Residue replacements in a nanobody against a Vibrio DUF413 protein

The surface covered by this nanobody is a mostly helical patch of a DUF413 domain-containing protein from Vibrio. It combines leucines with histidine and tyrosine rings, a glutamine and acidic side chains. All structures and binding changes described here were predicted by computation, and none was observed experimentally.

Target sequence: MSDIEVRVGQKRFFDNKKFPRGFGKSGDFTLVEADLLTTYGETLNSLQHGELEPENSEEKHFLKVLENPGKAKTKLEKVWLKYHKIAYGRRTFHTLHTMSKQSEDEESDDVVTIDDE

Starting nanobody: EVQLLESGGGEVQPGGSLRLSCAASGFTIWLLAMSWYRQAPGKQREWVSTINPRGSTYYAESVKGRFTISRDNAKNTLYLQMSSLRAEDTAVYYCAKAKPGTLGDHPPESDMDYWGQGTLVTVKP

This is the structural model for those sequences.
Amino acid sequence: MSDIEVRVGQKRFFDNKKFPRGFGKSGDFTLVEADLLTTYGETLNSLQHGELEPENSEEKHFLKVLENPGKAKTKLEKVWLKYHKIAYGRRTFHTLHTMSKQSEDEESDDVVTIDDE
Amino acid sequence: EVQLLESGGGEVQPGGSLRLSCAASGFTIWLLAMSWYRQAPGKQREWVSTINPRGSTYYAESVKGRFTISRDNAKNTLYLQMSSLRAEDTAVYYCAKAKPGTLGDHPPESDMDYWGQGTLVTVKP
């Protein structure tokens, strides 16, 4: 039995700012990982932001994983952590803006600064 | 074990700027809501700003347009950039971590489960 107890989202989950071509075409995720994000991401996002109360043990465990990522045990939990690390794990590259124009939330423009103090 | 260590406080002239830092350990700051609070002598601690896991930022009315909350996820560090400082901004500033699953736009103070020791900001008269 590989049923996931986390509720399926009421709509498909996307992140058009960080993944404008979708999760599956980004090169960062397998098809299985992209499907998990699309199917469950709205529920996980709502749980993470307190917009939805957990209803079962897997959803409660997901909240514990947010506080302690080393406790992640399901593929869904691991793919959510991977998504957040890629999307929000900011790295300073001296040519970041020349590689990607999809990200419009970057704080620095074309100034070549490697100091983000 | 969760630890939060604030730094960057000090004395500044009115209209000046400071950047506060909060080095976090024992958890990942970009997975949870993080907030700044402040407490002036003899007053209740008041909410200043929150950043949620999605990177959305929220501010108390008294600081909007002057303060900017941000984070450096590689350093697991939260920041508060303060500009146009006024005498009423004099306070001890605290970094706080929210419980998982807390509303990120203005979490109740009671949902903050770990606090730093604070850093003093003094705006000279």

Numbering runs sequentially along each chain rather than by an antibody scheme. In the starting model, the binder's CDR1 placed Trp30, Leu31 and Leu32 over target Gln48, Leu66, Leu81 and His84. CDR2 gathered around target His49, and framework Asn73 hydrogen-bonded to the backbone of target Tyr88. In CDR3, Lys97 formed a salt bridge with target Glu67, and Pro100 lay against that glutamate and target Leu63.

The first candidate changed tryptophan 30 to methionine, arginine 54 to serine and proline 100 to valine, and was predicted to strengthen binding. The binder shifted, and Met30 reached target Lys85, Tyr88 and Gly89 as well as His84. Ser54 hydrogen-bonded to target His49, where arginine had only packed, while Val100 added contact with target Leu66 and a backbone hydrogen bond to Glu67. No single replacement could be credited, and all three were carried forward.

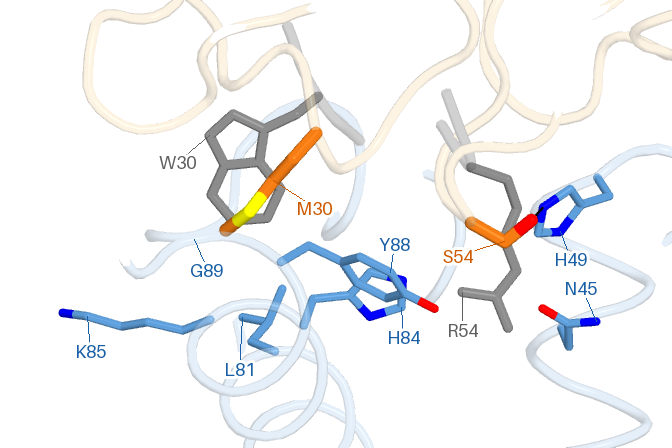
Tryptophan 30 to methionine and arginine 54 to serine near target His49, His84 and Tyr88, with old side chains gray, new ones orange and target residues blue. The close-ups each come from a single predicted structure, whose polar contacts are dashed; the text counts only contacts that most of the models share.

Changing asparagine 52 to aspartate was predicted to be beneficial, and the replacement was kept. Both side chains rested against target His49, so the contacts did not explain the gain, although a carboxylate may suit a histidine carrying some positive charge.

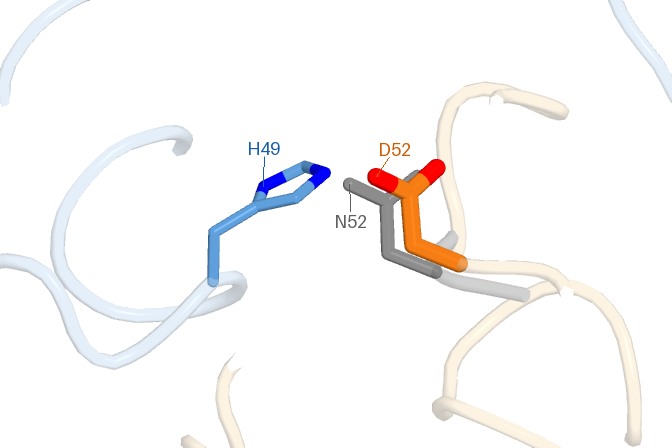
Asparagine 52 to aspartate beside target His49.

Aspartate 52 to proline, proline 53 to glycine and threonine 102 to isoleucine were together predicted to destabilize the complex severely. No reliable binding arrangement emerged. Binder Asp52 and Pro53 had both met target His49, and moving the rigid proline while introducing a flexible glycine could have reshaped CDR2, though the CDR3 replacement could equally have been responsible.

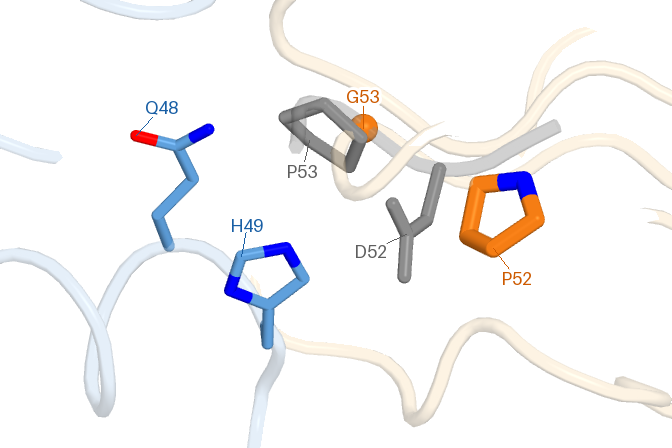
Aspartate 52 to proline and proline 53 to glycine, with target Gln48 and His49.

A candidate combining phenylalanine 27 to arginine, leucine 32 to aspartate and proline 53 to serine was expected to reduce affinity greatly. Its position on the target was uncertain. In the best design so far, Leu32 lay against target Glu67, so aspartate may have brought like charges together, but its effect was not isolated.

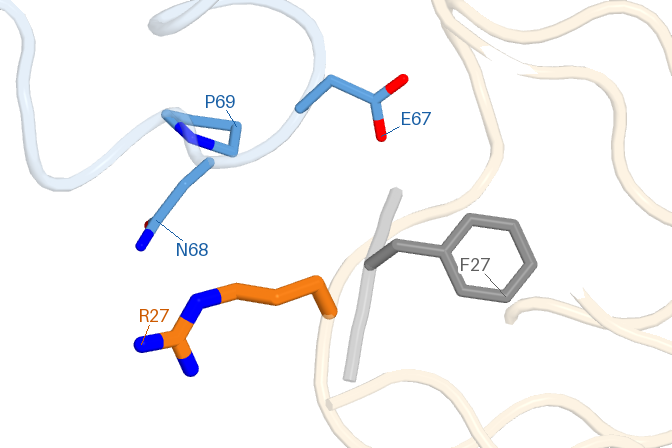
Phenylalanine 27 to arginine, overlaid on the earlier pose near target Glu67, Asn68 and Pro69.

Replacements of lysine 97 to glycine, lysine 99 to arginine and valine 100 to isoleucine were predicted to be highly damaging. The model gave no trustworthy complex. Glycine could not maintain the salt bridge from binder Lys97 to target Glu67, a plausible cause, though the other two positions also adjoined that glutamate.

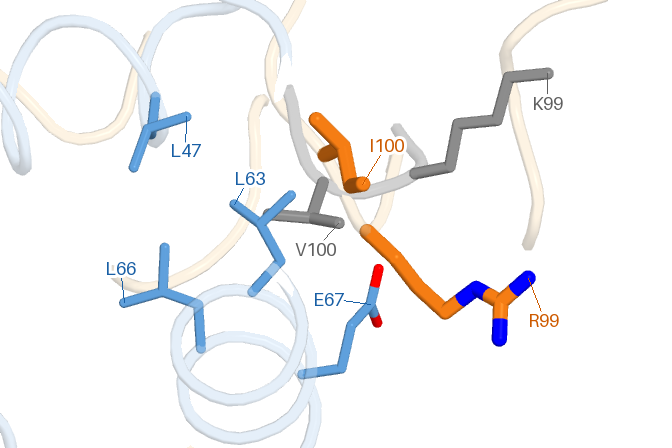
Valine 100 to isoleucine and lysine 99 to arginine, placed on the earlier pose near target Leu63, Leu66 and Glu67.

With phenylalanine 27 to tyrosine, glycine 101 to histidine and leucine 103 to phenylalanine, binding was predicted to weaken sharply. Binder Gly101 had skimmed the target from Leu47 to Gly50, and binder Leu103 had rested on Gly50. Rings may have crowded this stretch, but there was no dependable structure to confirm it.

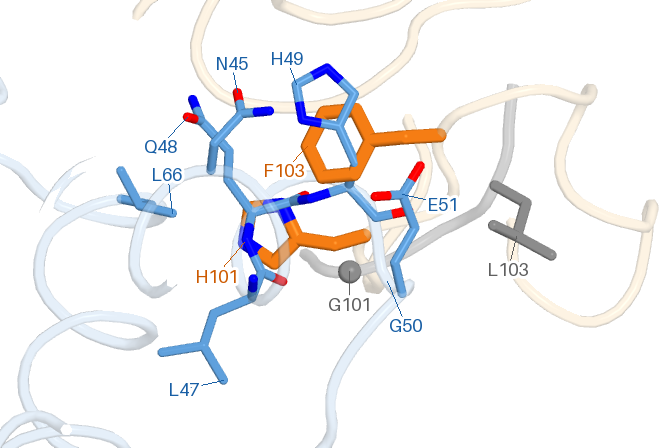
Glycine 101 to histidine and leucine 103 to phenylalanine, superimposed on the earlier pose beside target Leu47 through Glu51.

Returning serine 54 to arginine was predicted to be neutral. Arginine lay against target His49, made a backbone hydrogen bond to it and added a salt bridge to target Glu51. The cost of ordering and desolvating a long charged side chain may have offset that new pairing. Serine stayed.

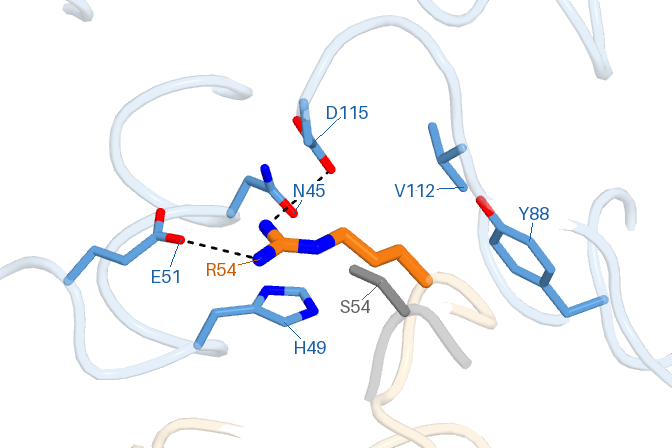
Serine 54 to arginine, with target residues including His49, Glu51 and Tyr88.

Leucine 31 to serine was predicted to be strongly deleterious. The binder's leucine had nestled among target Leu66, Leu81 and His84, with a backbone hydrogen bond to Gln48, and without it the nanobody could not be placed reliably. A small polar side chain presumably left this largely hydrophobic patch unfilled.

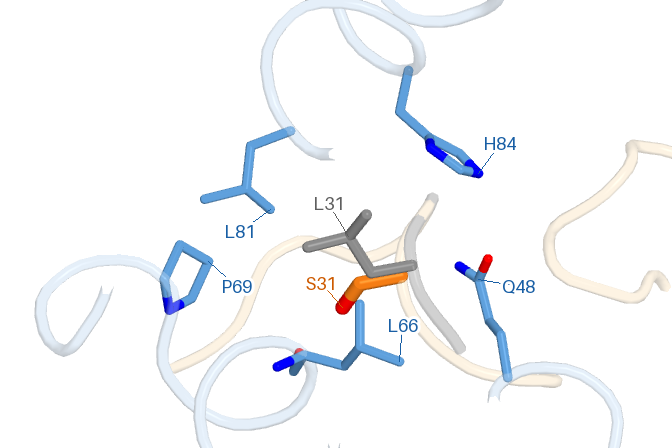
Leucine 31 to serine, laid over the earlier pose among target Gln48, Leu66, Leu81 and His84.

Another candidate changed leucine 32 to valine, serine 54 to aspartate and glycine 101 to methionine, and was expected to reduce affinity substantially. Its binding mode was unresolved. Valine may have fallen short of target Glu67, aspartate may have been repelled by target Glu51, or methionine may have lacked room near target Gln48.

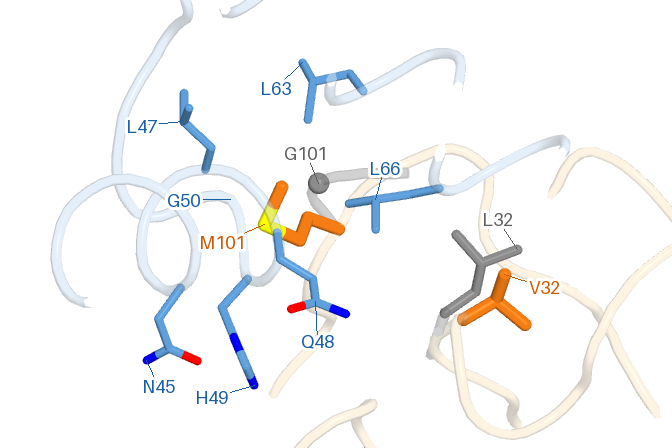
Glycine 101 to methionine and leucine 32 to valine, overlaid on the earlier pose near target Leu47, Gln48, Leu63 and Leu66.

Changing valine 100 to proline, the starting residue, was predicted to stabilize the complex, and this became the best design so far. Proline kept its contacts with target Leu63 and Glu67 but gave up Leu66 and the backbone hydrogen bond. Meanwhile binder Leu32 regained target Leu66, and binder Lys97 again packed against Glu67. The compact ring may have fitted better than branched valine, which had apparently been a passenger in the first candidate.

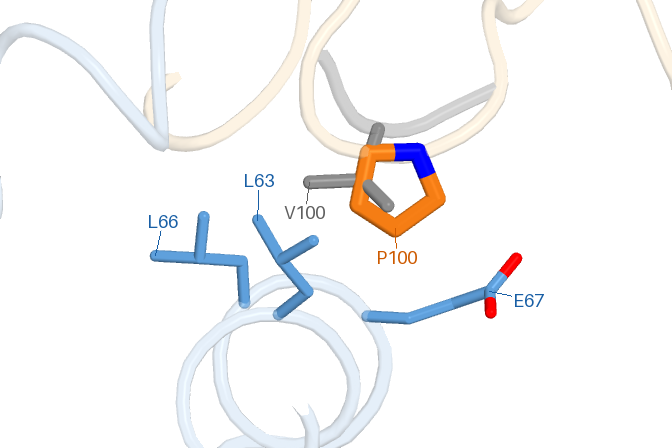
Valine 100 to proline beside target Leu63, Leu66 and Glu67.

Phenylalanine 27 to tyrosine, proline 53 to serine and proline 100 to valine were jointly predicted to weaken binding greatly. No credible pose was found. Valine had previously allowed a defined complex, so suspicion also fell on removing binder Pro53 from target Gln48 and His49, or on adding a hydroxyl at binder position 27.

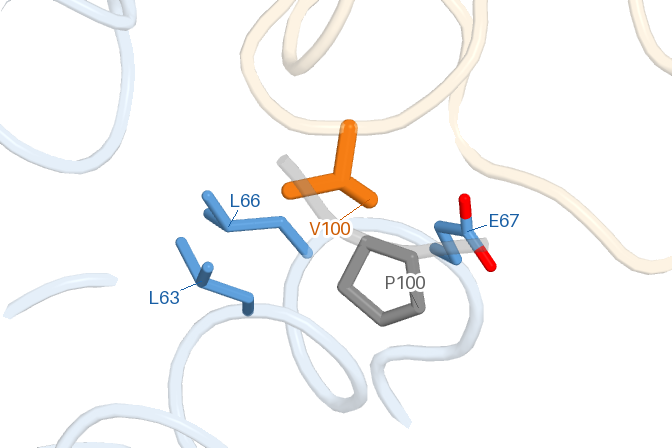
Proline 100 to valine beside target Leu63, Leu66 and Glu67.

On its own, threonine 102 to isoleucine was predicted to be very damaging. The threonine had only grazed target Gln48, His49 and Gly50, so direct contacts did not explain why the pose became uncertain. Its hydroxyl may have supported the shape of CDR3. This replacement might also have sufficed to spoil the earlier candidate that contained it.

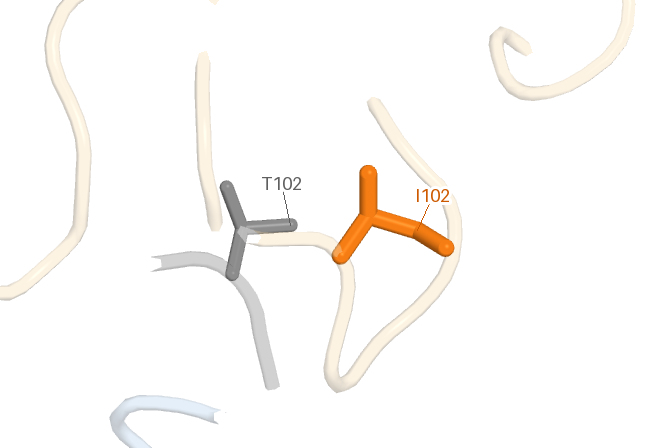
Threonine 102 to isoleucine, with no target residue near enough to be drawn.

Methionine 30 to glutamine, glycine 55 to glutamate and serine 56 to asparagine were together predicted to be advantageous, and all were retained. Binder Gln30 lost target Lys85 and Gly89 but stayed against His84 and Tyr88, now hydrogen-bonding to the histidine. Binder Glu55 reached Tyr88, where glycine had made no lasting contact, and binder Leu103 picked up target Glu51. Asn56, like the serine before it, had no steady partner on the target. Better coverage of the two rings was a plausible explanation.

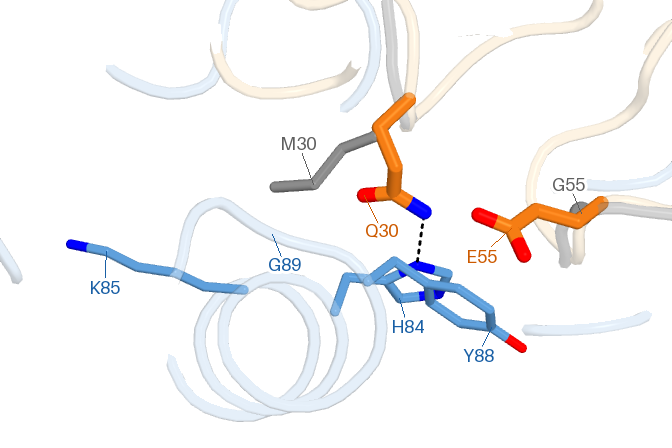
Methionine 30 to glutamine and glycine 55 to glutamate, with target His84, Lys85, Tyr88 and Gly89.

The combination of proline 53 to asparagine, serine 54 to threonine and threonine 102 to leucine was predicted to destabilize the complex markedly. The binder moved: its Asn53 hydrogen-bonded to target His49 and His84, its Thr54 lay on Tyr88 instead of His49, and its Thr28 reached target Glu67 and Pro69. However, binder Gln30 lost its His84 hydrogen bond and Tyr88 contact, and binder Leu31 left target Leu81. The new polar contacts apparently could not make up for the disturbed fit.

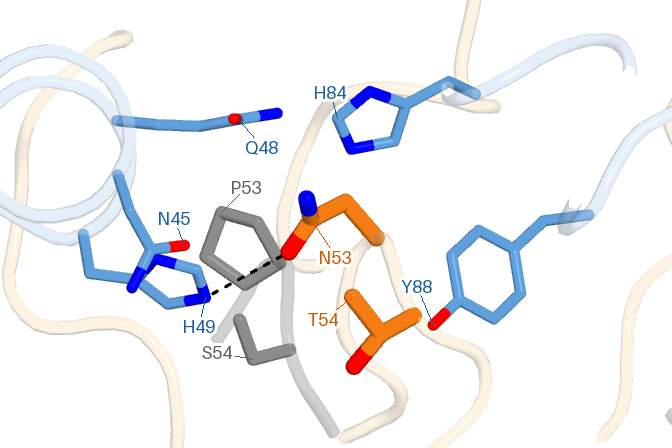
Proline 53 to asparagine and serine 54 to threonine near target Gln48, His49, His84 and Tyr88.

Glutamine 30 to serine was predicted to be tolerated, with essentially no change, so glutamine remained. Serine lost the hydrogen bond to target His84 and only brushed that residue and Tyr88. Those glutamine contacts therefore seemed dispensable, and probably did not account for the gain when it was introduced.

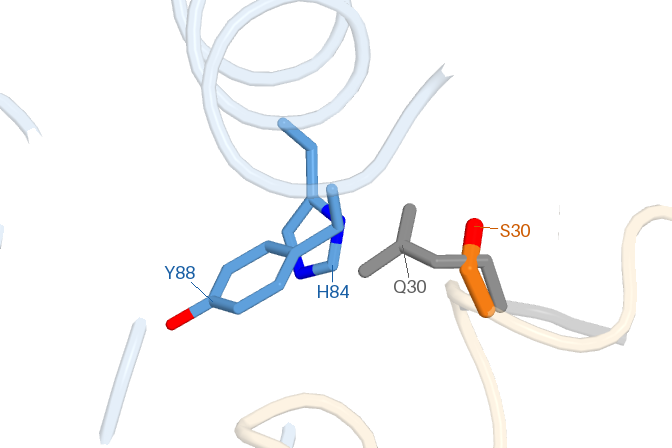
Glutamine 30 to serine beside target His84 and Tyr88.

Changing leucine 31 to threonine was expected to reduce affinity drastically. As with serine, no convincing complex resulted. Threonine offers a methyl group, but it was probably too short and polar to span target Leu66, Leu81 and His84.

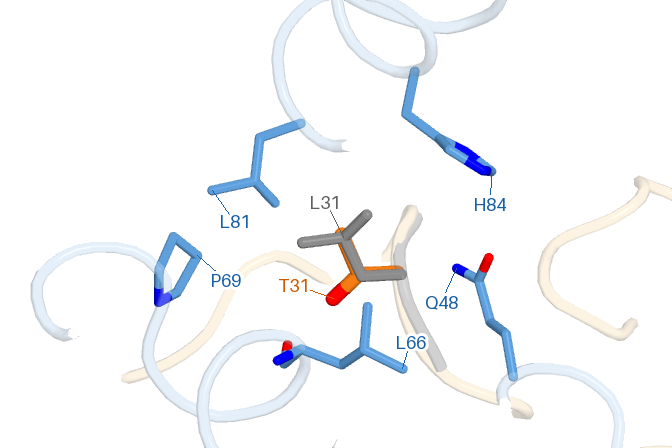
Leucine 31 to threonine, superimposed on the earlier pose among target Gln48, Leu66, Leu81 and His84.

For proline 100 to alanine, the predicted effect was neutral, and proline was kept. Alanine held target Leu63 and Glu67, adding Leu66 and a backbone hydrogen bond to Glu67, while binder Lys97 and Leu103 lost their packing against target Glu67 and Glu51, respectively. Alanine's contacts resembled valine's, yet it matched proline, suggesting that compactness mattered here more than rigidity.

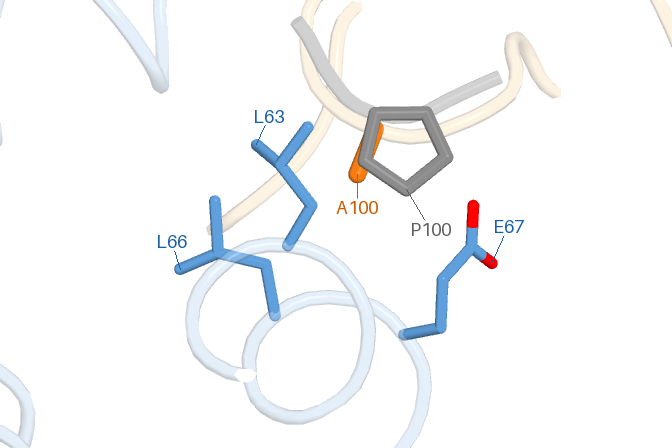
Proline 100 to alanine beside target Leu63, Leu66 and Glu67.

Lysine 97 to asparagine was predicted to be severely deleterious. The shorter, uncharged side chain could not reproduce the salt bridge to target Glu67, and the binder's placement became doubtful. Because binder Asp113 also lay near Glu67, lysine may have both held the glutamate and offset repulsion between the two acids.

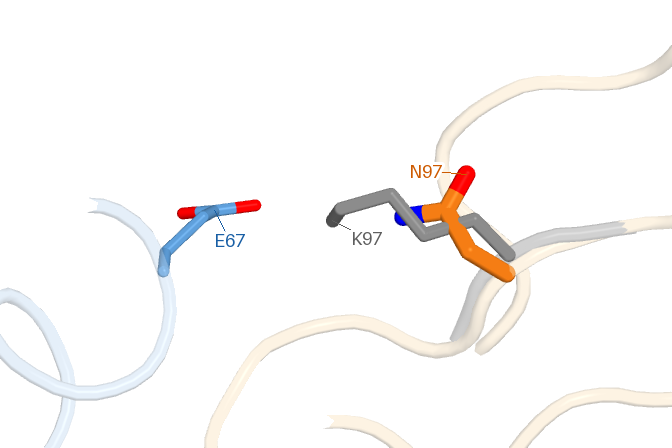
Lysine 97 to asparagine, placed on the earlier pose beside target Glu67.

The best design overall carried tryptophan 30 to glutamine, asparagine 52 to aspartate, arginine 54 to serine, glycine 55 to glutamate and serine 56 to asparagine. Its interface was modelled with confidence, and these replacements were predicted to strengthen binding greatly relative to the start.

Final nanobody: EVQLLESGGGEVQPGGSLRLSCAASGFTIQLLAMSWYRQAPGKQREWVSTIDPSENTYYAESVKGRFTISRDNAKNTLYLQMSSLRAEDTAVYYCAKAKPGTLGDHPPESDMDYWGQGTLVTVKP

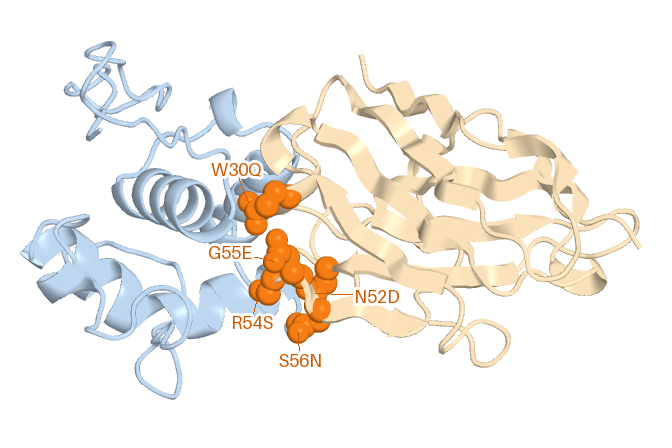
The whole final complex, with the target pale blue, the binder pale orange and side chains that differ from the start shown as orange spheres.

Against this target, the predictions favor a binder with hydrophobic Leu31 covering target Leu66, Leu81 and His84, and positively charged Lys97 paired with target Glu67. They prefer aspartate to asparagine at binder position 52, beside target His49, and compact proline or alanine at 100, beside target Leu63. There is more freedom at binder position 30, where glutamine and serine were comparable, and at 54, where serine and arginine were. Binder Glu55 against target Tyr88 may help, though it was never tested alone.

The predictions argue against small polar residues at binder position 31, losing the lysine at 97 and exchanging Thr102 for isoleucine. They also lean toward keeping the binder's Phe27, Leu32, Pro53 and Gly101, with less certainty, because those residues were only ever replaced alongside others.